# Mutating a nanobody against a LytTR domain protein

The target was a LytTR family DNA-binding domain-containing protein from *Fodinibius*.

Target sequence: MENKQQAEKINGQVEQPYLNRILVKNSDKNIFVDVSEIRWIECSGNYLKLHLPEKSYMIRSSLKNLKSKLNPLQFVRIHRSWMVNINEVKEIEPWFSGDSKVILSDGKTLRMSRNYKDNLEKFTLN

Starting nanobody, numbered sequentially along the chain: QVQLVETGGGLVQAGGSLRLSCAASGSISSVDEMGWFRQAPGKEREFVATIKMSSGSTYYADSVKGRFTISRDNGKNMVYLQMHSLKPEDTAIYYCAALEENKYDTPVFTVYWGQGTQVTVSS

This is the structural model for those sequences.
Amino acid sequence: MENKQQAEKINGQVEQPYLNRILVKNSDKNIFVDVSEIRWIECSGNYLKLHLPEKSYMIRSSLKNLKSKLNPLQFVRIHRSWMVNINEVKEIEPWFSGDSKVILSDGKTLRMSRNYKDNLEKFTLN
Amino acid sequence: QVQLVETGGGLVQAGGSLRLSCAASGSISSVDEMGWFRQAPGKEREFVATIKMSSGSTYYADSVKGRFTISRDNGKNMVYLQMHSLKPEDTAIYYCAALEENKYDTPVFTVYWGQGTQVTVSS
Repeated sequence: MENKQQAEKINGQVEQPYLNRILVKNSDKNIFVDVSEIRWIECSGNYLKLHLPEKSYMIRSSLKNLKSKLNPLQFVRIHRSWMVNINEVKEIEPWFSGDSKVILSDGKTLRMSRNYKDNLEKFTLN
Repeated sequence: QVQLVETGGGLVQAGGSLRLSCAASGSISSVDEMGWFRQAPGKEREFVATIKMSSGSTYYADSVKGRFTISRDNGKNMVYLQMHSLKPEDTAIYYCAALEENKYDTPVFTVYWGQGTQVTVSS
């Protein structure tokens, strides 16, 4: 019998497996960023740029690492270099090379690579 | 800057064929993909076919697969759309398009559009 099962039951609470807030550290202060306000996330070198409606934040991490800590029903990787908050997606249109053009609620457009199209199948009901 | 000029449009009877040409000039070495889009009266512009300039890989809308062929001439910066078995539903203004991805800001891209060429398919 695994000790992990007994430890989880002892507390009576289930730890949420996904982050609701991300701590952004800089030289002046630490800021919590609300995950629900992030529109899309961009990989830039060894950093991720968290795009919010009127500002952005940089963290040192990878898309693979951050994806494992975010709810996959909220954040979907659509390109090798970015992932999107599905709640911000307004339209998806056919695009060059069998890719798609993803249009966000504020008009921002992102290219979705055809290699990542299967990541949207979980949102299809019929 | 990239400039695109389409030629080859015209009037054709149903079942006929046309070949559209797109001549690209300017800073075309930065163009990653080229393709054709079309817009029928009262409808939104729709994807027809694209070709990757580096690999020659092609992609087609379902409505034109098997009837249309996109190709390119690497030495002359020409892209072609060979259209066969034309239907009245293919009537539209056909636009050549070129896609340039910004290598410094990767979600940013520029699309250059030609002025379009009319294709009319009569029954």

Every structure and outcome here is a computed prediction, with no binding measurements behind it.

## Candidate 1: E33M

The nanobody's Glu33, in CDR1, lay against target Phe96, hydrogen-bonded to target Ser97 and formed a salt bridge with target Arg111. With methionine there, the candidate came out behind in the prediction and was dropped.

It had no reliable pose. Methionine can cover an aromatic ring, but it probably could not replace the carboxylate's polar interactions.

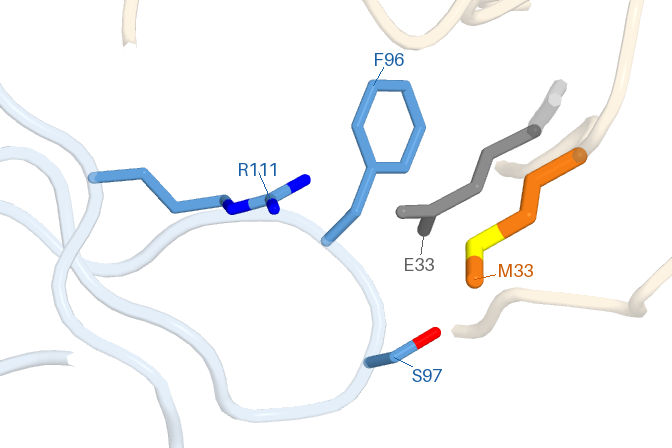
E33M is shown with the old side chain in gray, the new one in orange, and target Phe96, Ser97 and Arg111 in blue. In every panel, a dashed line is a polar contact in that particular model; some don't hold up in repeat predictions, and the text doesn't count them.

## Candidate 2: P107V

In CDR3, Pro107 rested on the target's Trp40 and Trp82. Valine came out ahead, and this candidate became the working design.

Val107 kept both tryptophan contacts and also reached target Leu110. Its branched, nonpolar side chain probably fitted this hydrophobic patch better than the proline ring.

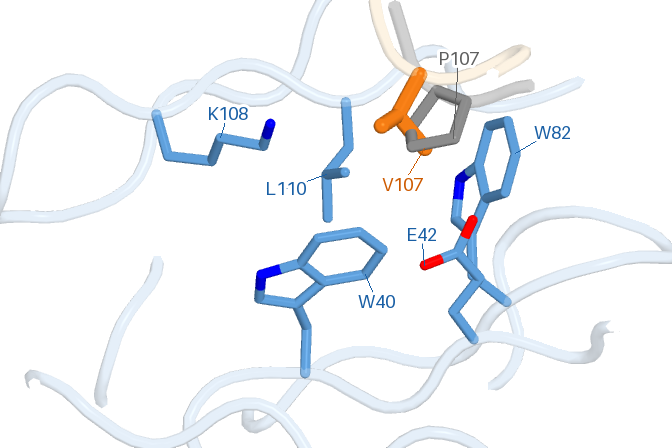
P107V is shown with target Trp40, Glu42, Trp82, Lys108 and Leu110.

## Candidate 3: E101I and N102D

Of these CDR3 neighbors, Glu101 formed a salt bridge with target Arg111, while Asn102 had no lasting contact. The prediction put the pair ahead, and both were kept.

Ile101 now lay against that arginine, and Asp102 stayed clear of the target. The nanobody's Phe109 also met the arginine, and its Thr106 gained a backbone hydrogen bond to it. Meanwhile, its Glu33 lost its salt bridge, and its Phe47 lost contact with target Ser97 and Gly98.

Arginine has a hydrocarbon stem and a flat head that suit nonpolar neighbors, so packing may have outweighed the lost charge pairs. Neither mutation was tested alone.

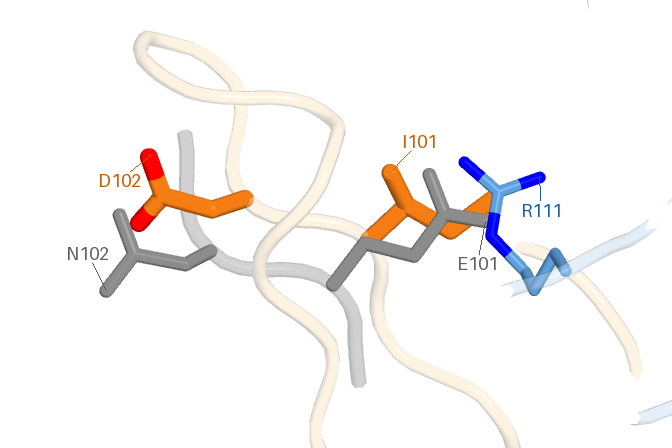
E101I and N102D are shown with target Arg111.

## Candidate 4: A97L, D105A and F109Y

In CDR3, Ala97 touched target Phe96, Asp105 sat near the similarly charged target Glu42, and Phe109 leaned on target Trp95 and Arg111. This candidate fell far behind the working design.

No convincing complex emerged. Leucine may have crowded the target's Phe96, or tyrosine's hydroxyl may have fitted poorly, but the effects could not be separated.

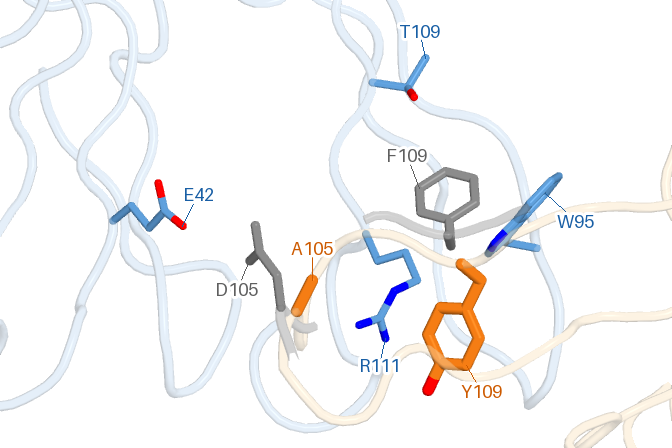
F109Y and D105A are overlaid on the working design's pose, with target Glu42, Trp95, Thr109 and Arg111.

## Candidate 5: L99Y

Leu99 in CDR3 was one of several side chains surrounding target Phe96. Tyrosine came out far behind in the prediction.

The model could not place this nanobody with confidence. Although aromatic rings often pair well, a larger, rigid side chain probably lacked room here.

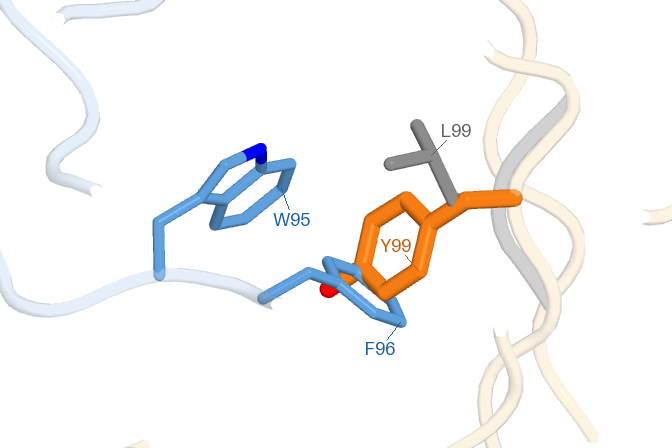
L99Y is overlaid on the working design's pose, with target Trp95 and Phe96.

## Candidate 6: G35S, Y59V and L99M

Gly35 in CDR1 grazed target Phe96, and Leu99 pressed against it. Tyr59 in CDR2 covered target Ser97, Gly98 and Arg114, hydrogen-bonding to the arginine. Together, the mutations left the candidate far behind.

Its pose was uncertain. Valine lacks tyrosine's reach and hydroxyl, though either change beside target Phe96 could also have hurt.

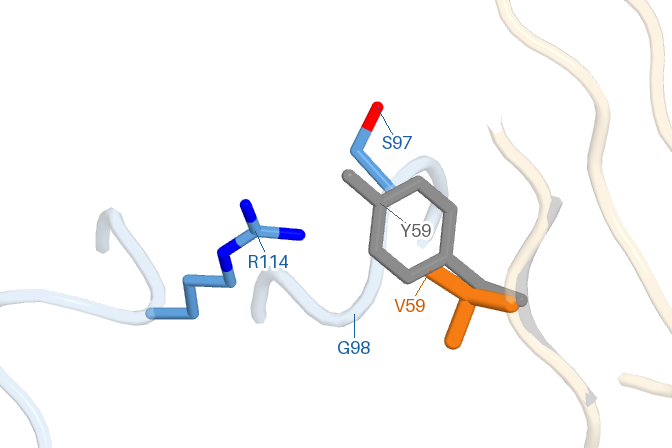
Y59V is overlaid on the working design's pose, with target Ser97, Gly98 and Arg114.

## Candidate 7: I101Y

The nanobody's Ile101 lay along target Arg111. Replacing it with tyrosine put the candidate far behind in the prediction.

There was no dependable pose to inspect. Tyrosine can stack on arginine, but the position may lack space for a ring, having accommodated the smaller glutamate and isoleucine.

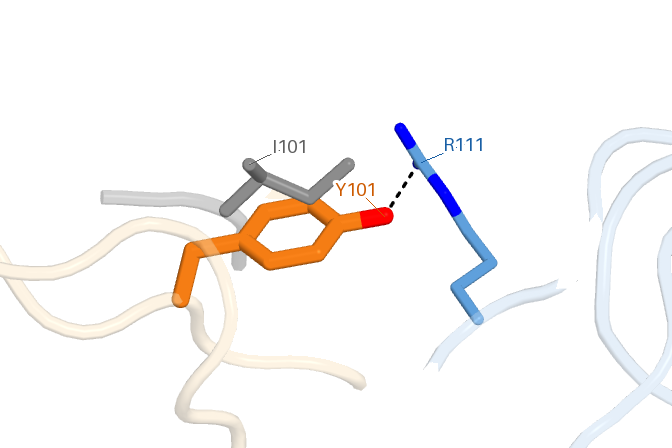
I101Y is shown with target Arg111.

## Candidate 8: E33H and Y59S

The nanobody's Glu33 now touched target Phe96 and Ser97, hydrogen-bonding to the serine's side chain and backbone. Its Tyr59 still spanned target Ser97, Gly98 and Arg114. The double mutant landed far behind.

No binding arrangement was trustworthy. Losing both the carboxylate and the ring plausibly stripped support from the target loop carrying Ser97, though the share of each was unknown.

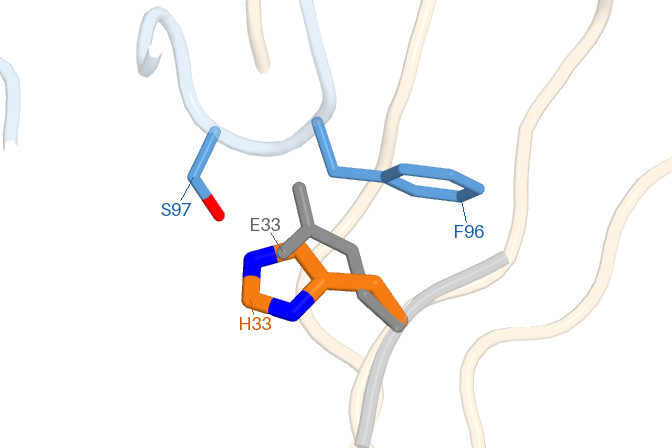
E33H is overlaid on the working design's pose, with target Phe96 and Ser97.

## Candidate 9: A98P, T106I and F109M

Within CDR3, Ala98 brushed target Phe96, Thr106 made a backbone hydrogen bond to target Arg111, and Phe109 contacted target Trp95 and Arg111. The prediction placed this combination far behind.

The complex was left unresolved. Proline could have distorted the base of CDR3, and methionine lacks phenylalanine's flat face, but no single cause was established.

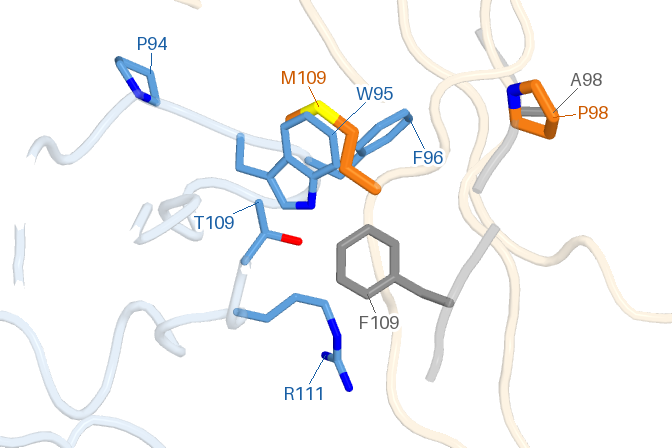
F109M and A98P are overlaid on the working design's pose, with target Pro94, Trp95, Phe96, Thr109 and Arg111.

## Candidate 10: V111N

The nanobody's Val111, late in CDR3, nestled against target Trp95 and Phe96. Asparagine came out far behind.

The candidate found no credible pose. The two side chains are similar in size, so the likely problem was polarity: two aromatic rings offer an amide little to replace its hydrogen bonds with water.

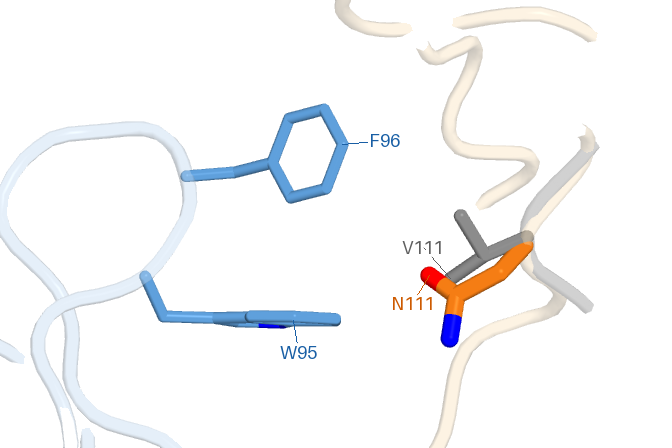
V111N is overlaid on the working design's pose, with target Trp95 and Phe96.

## Candidate 11: Y59R

This mutation changed only Tyr59, which lay over target Ser97 and Gly98 and hydrogen-bonded to target Arg114. With arginine, the candidate trailed far behind in the prediction.

Its placement was unreliable. Losing the ring probably cost packing against the target loop, and a positive charge beside target Arg114 may have added repulsion.

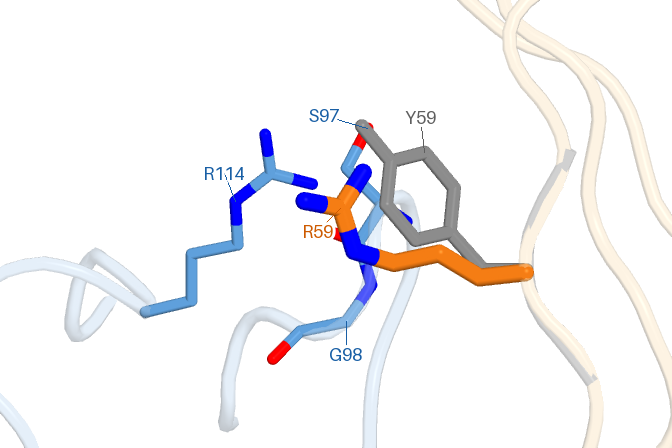
Y59R is overlaid on the working design's pose, with target Ser97, Gly98 and Arg114.

## Candidate 12: Y59G, V107I and F109L

The nanobody's Tyr59 covered target Ser97, Gly98 and Arg114, its Val107 sat on target Trp40 and Trp82, and its Phe109 met target Trp95 and Arg111. This trio also came out far behind.

The model settled on no clear pose. Removing two aromatic rings probably cost considerable packing, so the result said little about isoleucine at position 107.

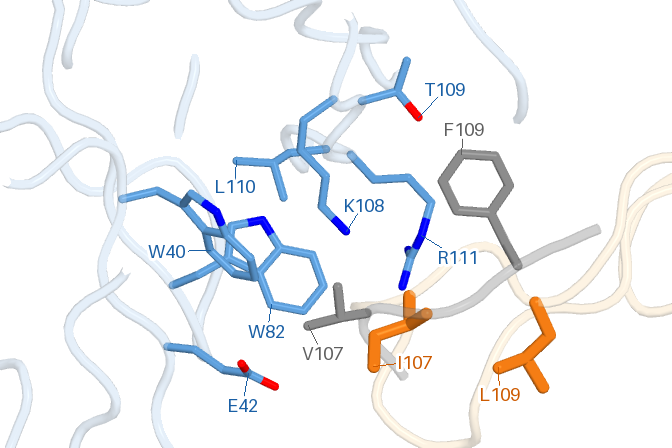
V107I and F109L are overlaid on the working design's pose, with target Trp40, Glu42, Trp82, Lys108, Thr109, Leu110 and Arg111.

## Candidate 13: E33D

The nanobody's Glu33 touched target Phe96 and Ser97, with hydrogen bonds to the serine's side chain and backbone. Aspartate, one carbon shorter, came out ahead and joined the working design.

Asp33 kept the phenylalanine contact and the bond to the serine's side chain, but lost the backbone bond. The nanobody's Lys52, in CDR2, gained a hydrogen bond to the same serine. Unlike methionine or histidine, aspartate preserved the carboxylate, and its shorter reach may have let the lysine join in.

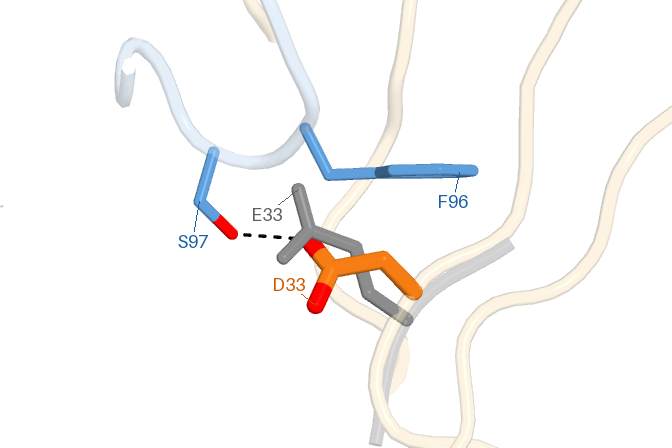
E33D is shown with target Phe96 and Ser97.

## Candidate 14: D105N, T106P and V108D

In CDR3, Asp105 sat near the negative charge of target Glu42, Thr106 bonded through its backbone to target Arg111, and Val108 had no persistent contact. The candidate moved ahead in the prediction, and all three mutations were carried forward.

Asn105 removed the like-charge pairing without making a stable contact. Pro106 retained the backbone hydrogen bond, and Asp108 just grazed target Lys108. Less repulsion, a stiffer loop or a weak attraction to the lysine could each have helped, but none was isolated.

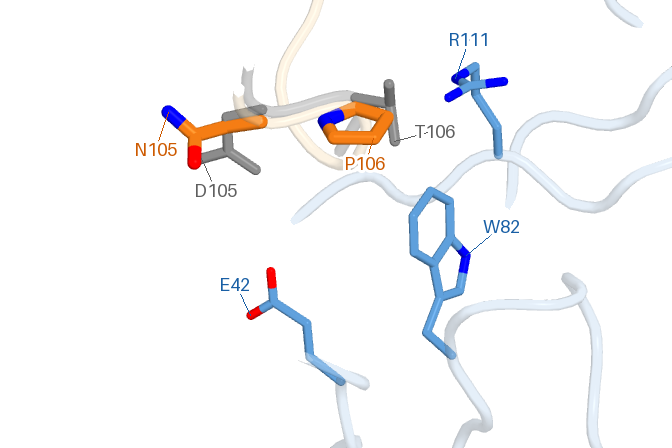
T106P and D105N are shown with target Glu42, Trp82 and Arg111.

## Candidate 15: L99W

The nanobody's Leu99 still rested against target Phe96. Tryptophan sent the candidate far behind the working design.

No firm pose was predicted. As with tyrosine, a bulky ring probably overfilled a space that suited leucine.

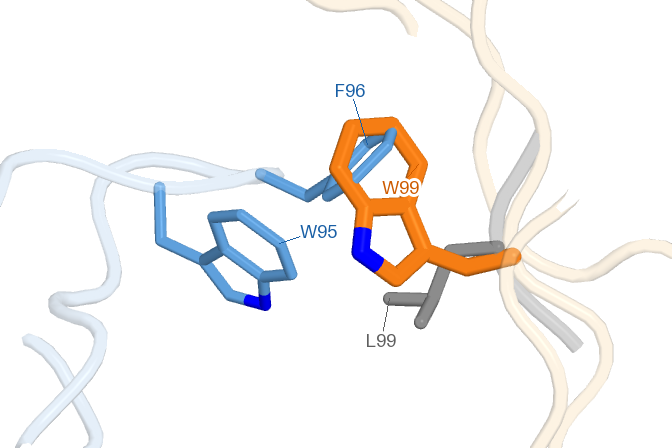
L99W is overlaid on the working design's pose, with target Trp95 and Phe96.

## What the target wants from a binder

Candidate 14 was the best overall. It carried E33D, E101I, N102D, D105N, T106P, P107V and V108D, came out far ahead of the starting nanobody, and had a confidently predicted interface.

Final sequence: QVQLVETGGGLVQAGGSLRLSCAASGSISSVDDMGWFRQAPGKEREFVATIKMSSGSTYYADSVKGRFTISRDNGKNMVYLQMHSLKPEDTAIYYCAALEIDKYNPVDFTVYWGQGTQVTVSS

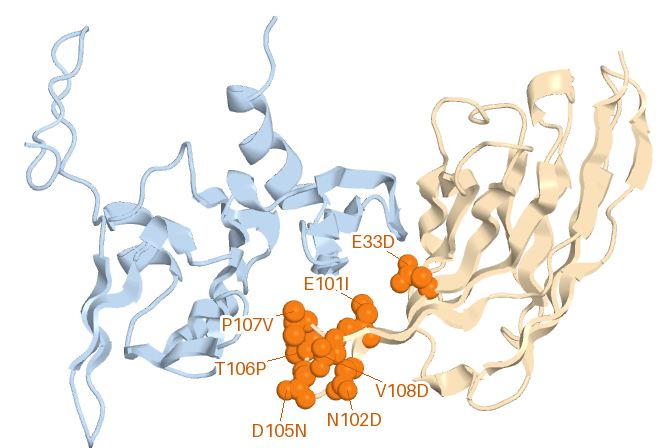
The final complex is shown with the target in pale blue, the nanobody in pale orange, and side chains that differ from the start as orange spheres.

The predictions favored a snug, mostly nonpolar cradle for target Trp95 and Phe96, built from the nanobody's Phe37, Ala97, Leu99 and Val111. Large rings at position 99 and a polar amide at 111 fared very poorly.

At target Ser97, they favored hydrogen-bonding partners: a short carboxylate at nanobody position 33, supported by Thr50 and Lys52. The nanobody's Tyr59 covered that loop and target Arg114, and every candidate replacing it fell far behind, although only arginine was tried alone.

Around target Arg111, the favored design used packing from its Ile101 and Phe109 and a backbone hydrogen bond from its Pro106, with no salt bridge. Tyrosine at 101 was strongly disfavored, while Phe109 was only ever replaced alongside other mutations. Valine at nanobody position 107 suited target Trp40 and Trp82.

Avoiding negative charge near target Glu42 may also help, and a similar pairing, nanobody Glu44 near target Glu91 and Glu93, went untested. Above all, the predictions favored closely fitting side chains over added bulk, with polar groups placed where the target could bond to them.